Client: What surface does this nanobody cover on its target, the DUF2922 domain-containing protein from Lactobacillales?

Target sequence: MKKLQMIFKNGTGKKVTLTQRDCRDDLTAETVREVMAGVANLALIEKKGIAQYVEPVSAHYVETITTDLF

Starting nanobody: QVQLVESGGGLVQAGGSLRLSCAASGSVDGLAVMGWYRQAPGKQRELVAAIGSSGKTKYADSVKGRFTISRGNAKNTVYLQMNSLSVEDTAVYYCAALRLIAGGSSGSYYFYLYWGQGTQVTVSS

Predicted complex (target, then binder):
């Protein structure tokens, strides 16, 4: 099962990640950029006084494959 | 799972006021943002107002000075006070909530977006 990971810089410049687990696996880069820009533009999420999800950095799908050898 | 129940919509004359309410129930921990979107016929859904867990607010330019979003003492209820309504405010208004759940790794969160069923606001001239 693929997860969409969206990576931002927070208000201190550190990377933070939002993950969507049950998403379409065919989203375009344009659509994902629009979603990330929407999150950043709200500017309403803080953790311990530090603004989160301030600057979109990258996004990618992640899939884990386990192959049993025995 | 979060359930959003909206109330307060209806028919109002131009210049009038309405107050919308939205109550969240279920797994209400981690509600980072709650707010209101609206969709008029033939138009895309647009942000009206949102409020974060810190109390910080954001408004669409078209409603600034007329609408006020607030959060109830229980923090799982939001209100939208709509004053000086005009025909252009006619739309279905949707409550929305963004829930963030720690994803196990430091600095990683799963996010979930929830929507209410919508409540009709109609402004007559």

Consultant: It covers an exposed strand and a neighbouring hydrophobic patch. The binder's CDR3 pairs backbone to backbone with target T17 and T19, while side chains from its CDR loops rest on target L42, L44 and I45. Numbering is sequential along each chain, not an antibody scheme. However plausible, the structures and binding effects here are all computed, not measured.

Client: Binder V33 rests against target L44 and I45. Does V to Y at position 33 leave binding intact?

Consultant: No, it is predicted to impair binding. The candidate has no reliable placement on the target, so its contacts are unknown. Tyrosine may be too bulky here.

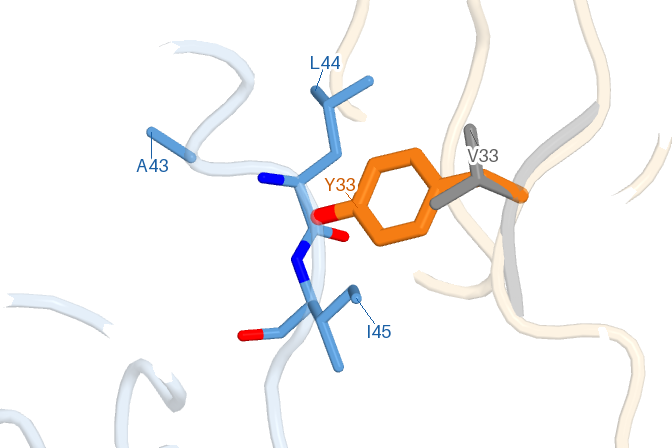
V to Y at position 33, overlaid on the earlier pose near target L44 and I45, with the old side chain gray, the new orange and target residues blue. These views use one predicted model apiece and draw its polar contacts as dashes; only those that persist from model to model count as bonds in the text.

Client: Binder G52 grazes target L44, and binder Y110 lies on target T19 and R21. Does combining V to A at position 33, G to E at position 52 and Y to R at position 110 lose or gain affinity?

Consultant: It loses predicted affinity relative to the start. No dependable pose emerges, and the blame cannot be assigned to any one substitution.

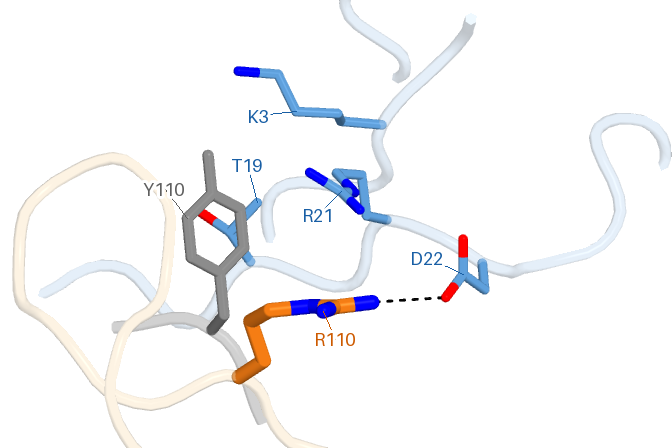
Y to R at position 110, near target T19 and R21.

Client: Binder S108 only brushes target T17 and T19. Is S to E at position 108 deleterious to binding?

Consultant: No, it is predicted to be highly advantageous, and this becomes the current lead. E108 lies against both threonines and hydrogen-bonds to target Q5 and T19. Its length probably reaches polar partners that serine cannot.

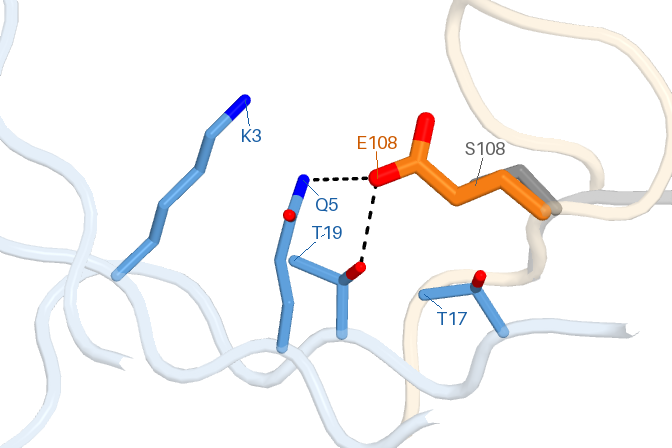
S to E at position 108, near target Q5, T17 and T19.

Client: Binder F111 contacts target L18, T19 and Q20, pairing with the T19 backbone. Briefly: F to T at position 111 and binding?

Consultant: It greatly impairs predicted binding, leaving no trustworthy pose. Small, polar threonine probably cannot replace the ring's hydrophobic contact.

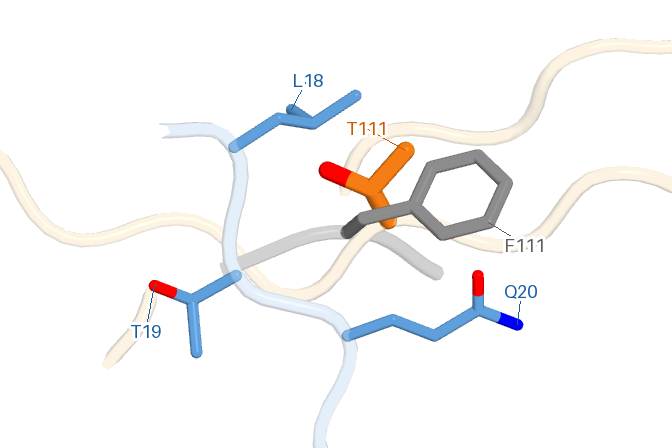
F to T at position 111, near target L18, T19 and Q20.

Client: Binder Y109 pairs with the backbone of target T17 and T19. Would Y to F at position 109 be preferred over the current lead?

Consultant: No, the lead is expected to bind better. F109 keeps the pairing and leans on target K47, so the contacts don't explain why removing the hydroxyl hurts.

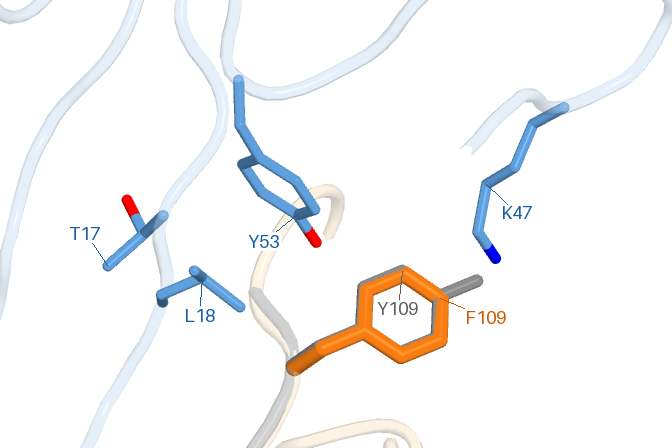
Y to F at position 109, near target T17, K47 and Y53.

Client: Binder L98 grazes target I45, and binder F111 covers target L18 through Q20. Before I order L to I at position 98 with F to L at position 111, do they hurt binding?

Consultant: No, they are predicted to help, and both join the current lead. I98 brushes target L42, and L111 keeps the backbone bond to target T19. These contacts don't account for the gain, and neither substitution can be credited alone.

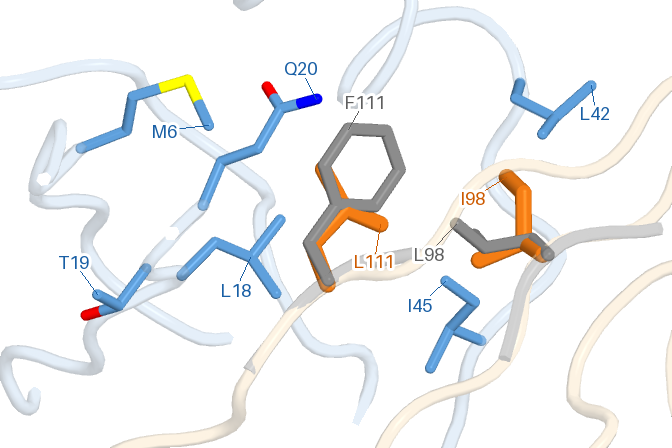
L to I at position 98 and F to L at position 111, near target L18, T19 and L42.

Client: Binder G107 makes a backbone hydrogen bond with target T17. Does G to D at position 107 leave binding intact?

Consultant: Yes, predicted binding is essentially untouched, and the lead keeps glycine. D107 retains the bond and adds a salt bridge to target K14, perhaps too exposed to water to contribute much.

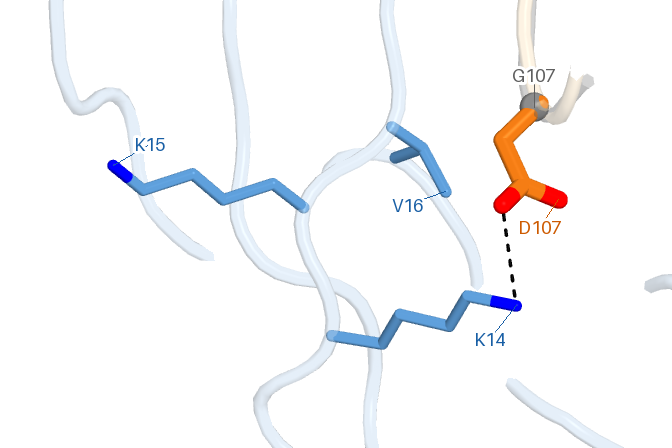
G to D at position 107, near target K14, K15 and V16.

Client: Binder I101 has no lasting target contact. Could you tell me whether I to L at position 101 loses or gains affinity?

Consultant: Neither, by prediction, so the lead stands. Leucine also stays clear of the target, which probably explains the indifference.

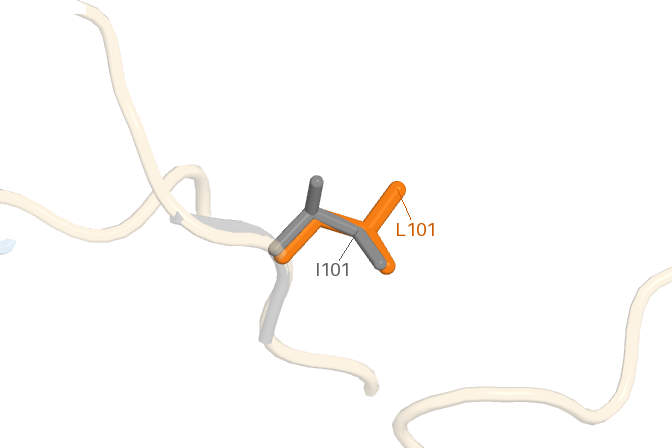
I to L at position 101, with no target residue close enough to draw.

Client: Binder L31 and L113 lack stable contacts, and binder A32 grazes target I45. Is combining L to I at position 31, A to E at position 32 and L to W at position 113 deleterious?

Consultant: No, it is advantageous in the predictions, and all three enter the current lead. I31 remains off the interface, E32 forms a salt bridge with target K47, and W113 rests on target V39. Binder L47 and L111 gain contact with target L42 and L18 respectively, while binder V33 leaves target L42. The charge pair and added hydrophobic contact are plausible contributors, but neither is isolated.

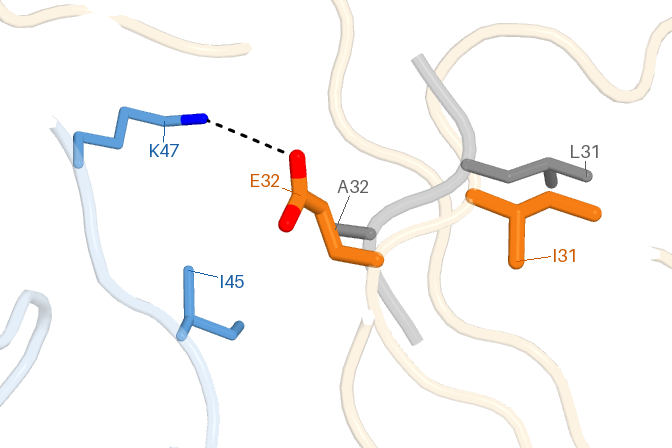
A to E at position 32 and L to I at position 31, with target I45 and K47.

Client: Binder Y109 pairs with the strand and touches target K47, while binder Y110 covers target T19 and R21. Briefly: Y to D at position 109 plus Y to G at position 110, and binding?

Consultant: Modelled binding is severely impaired. D109 keeps the pairing, forms a salt bridge with target K47 and hydrogen-bonds to target Y53, but G110 hardly reaches target T19. Among other shifts, binder G107 loses its backbone bond and binder L100 leaves target I45. New polar contacts apparently cannot replace the rings, and glycine may loosen the strand.

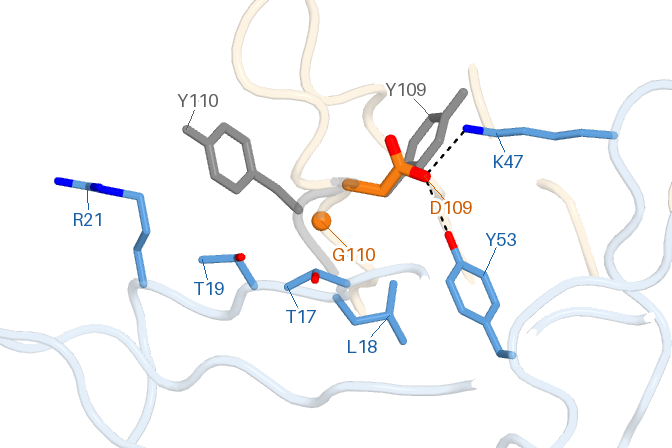
Y to D at position 109 and Y to G at position 110, near target T19, R21, K47 and Y53.

Client: In the current lead, binder G107 still pairs with target T17. Does G to D at position 107 leave binding intact in this setting?

Consultant: Yes, computed binding is essentially unchanged, and glycine stays. The backbone bond persists, this time without a salt bridge, suggesting that the backbone is what matters here.

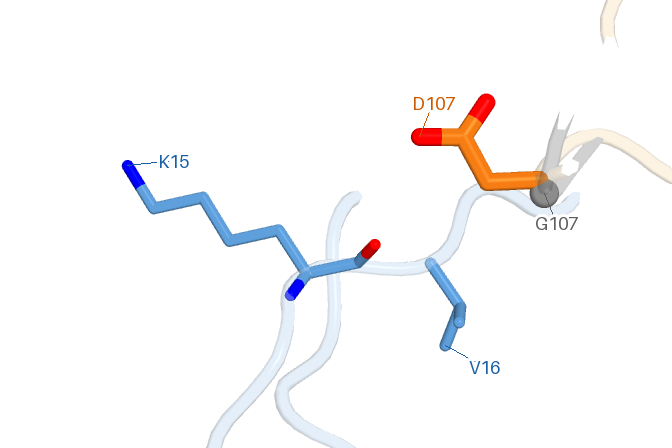
G to D at position 107, near target K15 and V16.

Client: Binder G103 makes no persistent target contact. Does G to T at position 103 gain or lose affinity against the lead?

Consultant: Neither gain nor loss is predicted, so it is not kept. Binder E108 picks up a hydrogen bond to target Q5, but T103 itself engages nothing, which likely explains the result.

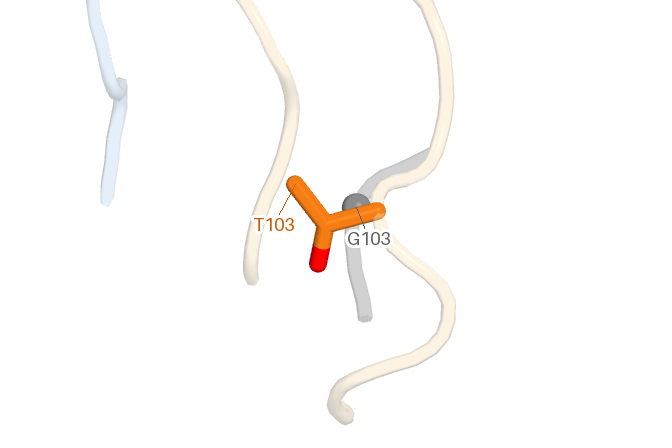
G to T at position 103, with no target residue near enough to show.

Client: Binder L111 sits against target L18 and Q20 and pairs with target T19. Is L to H at position 111 deleterious?

Consultant: Yes, strongly so in the predictions. H111 keeps the backbone bond and the L18 contact but loses Q20, and binder Y112 loses a hydrogen bond to target R21. A polar ring probably suits this hydrophobic spot poorly.

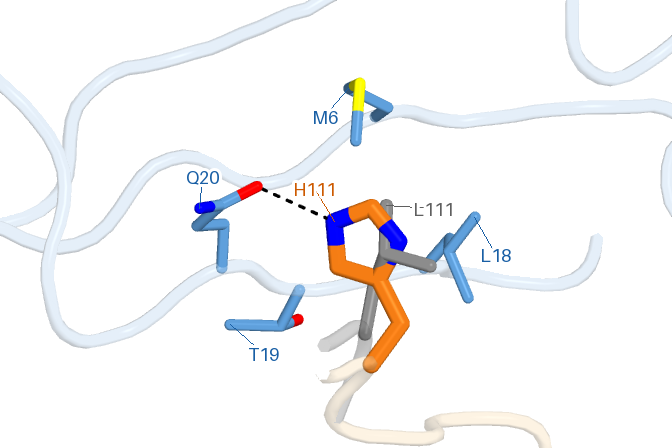
L to H at position 111, near target M6, L18 and Q20.

Client: Binder G107, E108 and L111 line the target strand from T17 to Q20. Briefly: G to M at position 107, E to N at position 108 and L to N at position 111, and binding?

Consultant: Together they sharply impair predicted binding. M107 adds contact with target V16, and N111 hydrogen-bonds to target Q20, but N108 loses the bond to target T19 and only skims T17. Shortening 108 and making 111 polar are both likely costs, given the earlier candidates.

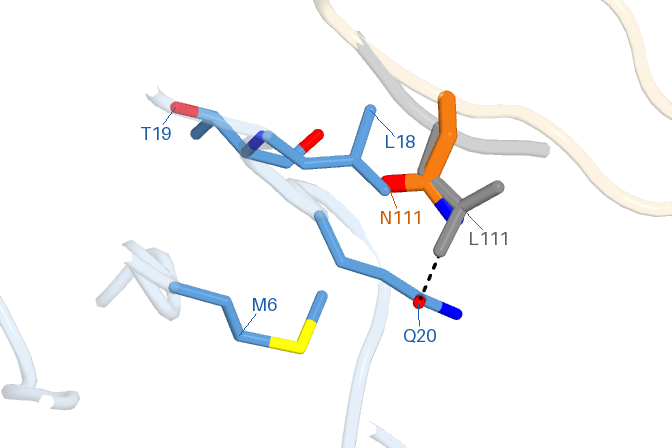
L to N at position 111, near target M6, L18 and Q20.

Client: Binder T57 grazes target L44, binder Y110 covers target T19 and R21, and binder W113 meets target V39. Would a candidate with T to Y at position 57, Y to D at position 110 and W to L at position 113 be preferred?

Consultant: No, the current lead is predicted to bind better. Y57 still only grazes L44, D110 forms a salt bridge with R21 but leaves T19, and L113 gives up V39. Binder Y112 also loses its R21 bond. The lost contacts may outweigh the new charge pair.

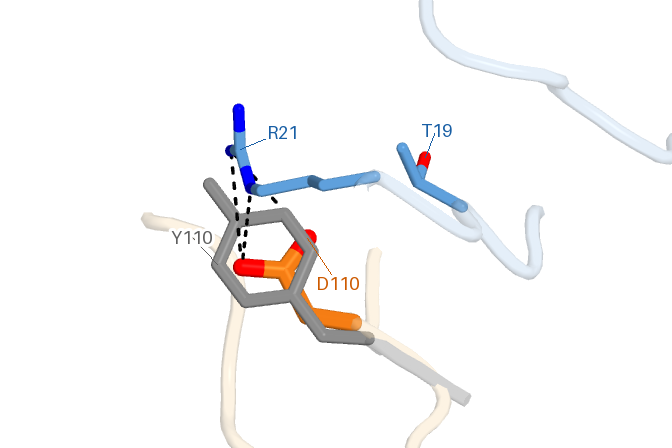
Y to D at position 110, near target T19 and R21.

Client: Binder G52 scarcely contacts target L44. Before I put G to V at position 52 on the order sheet, does it hurt binding?

Consultant: Yes, predicted binding suffers badly. V52 presses on target L44, but binder V33 shifts from that residue to target L42, and binder L100 loses target Y53. The added bulk seems to displace neighbouring contacts.

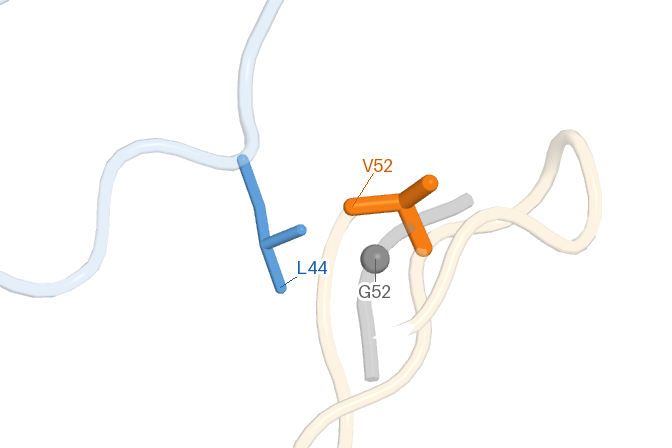
G to V at position 52, beside target L44.

Client: Binder L100 nestles against target L18, I45 and Y53, and binder Y110 against target T19 and R21. Does L to M at position 100 with Y to N at position 110 leave binding intact?

Consultant: No, it is expected to impair binding greatly. M100 keeps the same partners, while N110 hydrogen-bonds to R21 but leaves T19. Binder Y112 and W113 lose target R21 and V39 respectively. Removing the ring may unsettle this stretch, though methionine could share the blame.

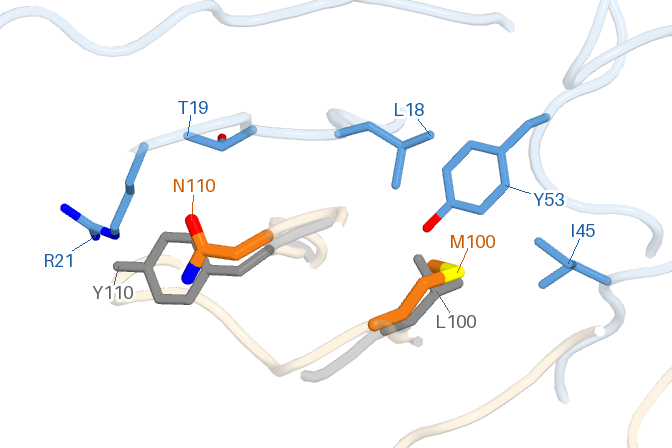
L to M at position 100 and Y to N at position 110, near target L18, R21, I45 and Y53.

Client: With binder Y110 lying across target T19 and R21, does Y to E at position 110 alone lose or gain affinity?

Consultant: It loses predicted affinity. E110 forms a salt bridge with R21 but no longer covers T19, and binder E108 and Y112 lose their hydrogen bonds to T19 and R21. E108 does gain a salt bridge to target K3. Tyrosine's broad face apparently offers more here than a complementary charge.

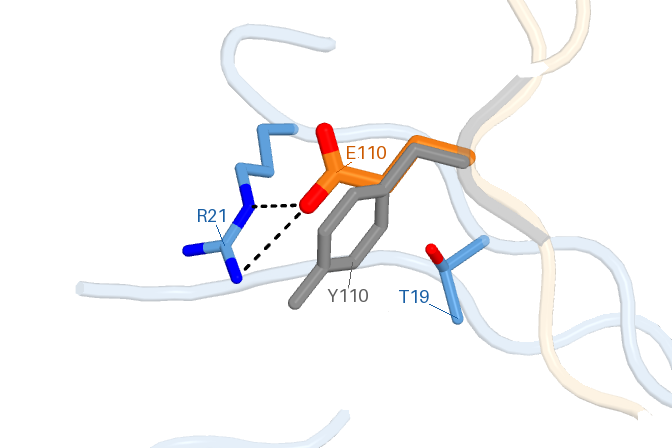
Y to E at position 110, near target T19 and R21.

Client: Which design comes out best overall?

Consultant: The lead carrying I31, E32, I98, E108, L111 and W113. It is predicted to bind far better than the start, with a confidently modelled interface.

Its sequence: QVQLVESGGGLVQAGGSLRLSCAASGSVDGIEVMGWYRQAPGKQRELVAAIGSSGKTKYADSVKGRFTISRGNAKNTVYLQMNSLSVEDTAVYYCAAIRLIAGGSSGEYYLYWYWGQGTQVTVSS

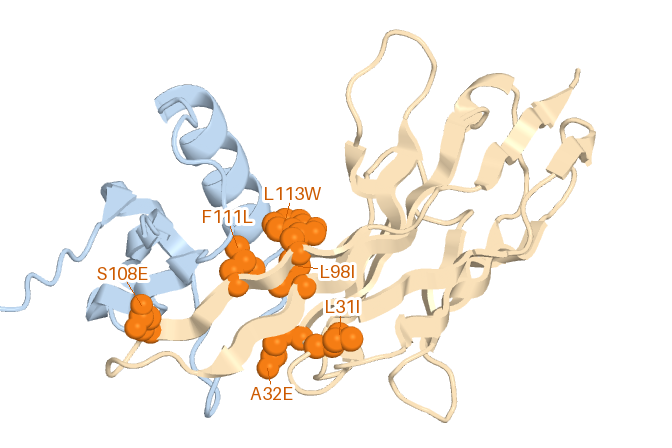
The whole final complex, target pale blue and binder pale orange, with side chains that differ from the start as orange spheres.

Client: So what does this target want from a binder?

Consultant: The predictions favor a CDR3 that pairs with target T17 and T19 through the backbone of binder positions 107, 109 and 111. Along it, they favor glutamate at 108 for its polar reach, tyrosines at 109 and 110, and a hydrophobic residue such as leucine at 111. Binder Y112 adds a hydrogen bond to target R21.

Beside the strand, they favor nonpolar side chains, with binder V33, L47, L100 and W113 covering the target patch of V39, L42, L44 and I45. At the rim, binder E32 and K56 pair with target K47 and E46, and binder K58 bonds to the backbone of target N41. The support for E32, L111 and W113 over the starting residues comes only from combined substitutions.

The predictions argue against bulk at binder positions 33 and 52, polar residues at 111, and trading the ring at 110 for a salt bridge. The substitutions at 101 and 103, and aspartate at 107, appear tolerated but bring no predicted gain.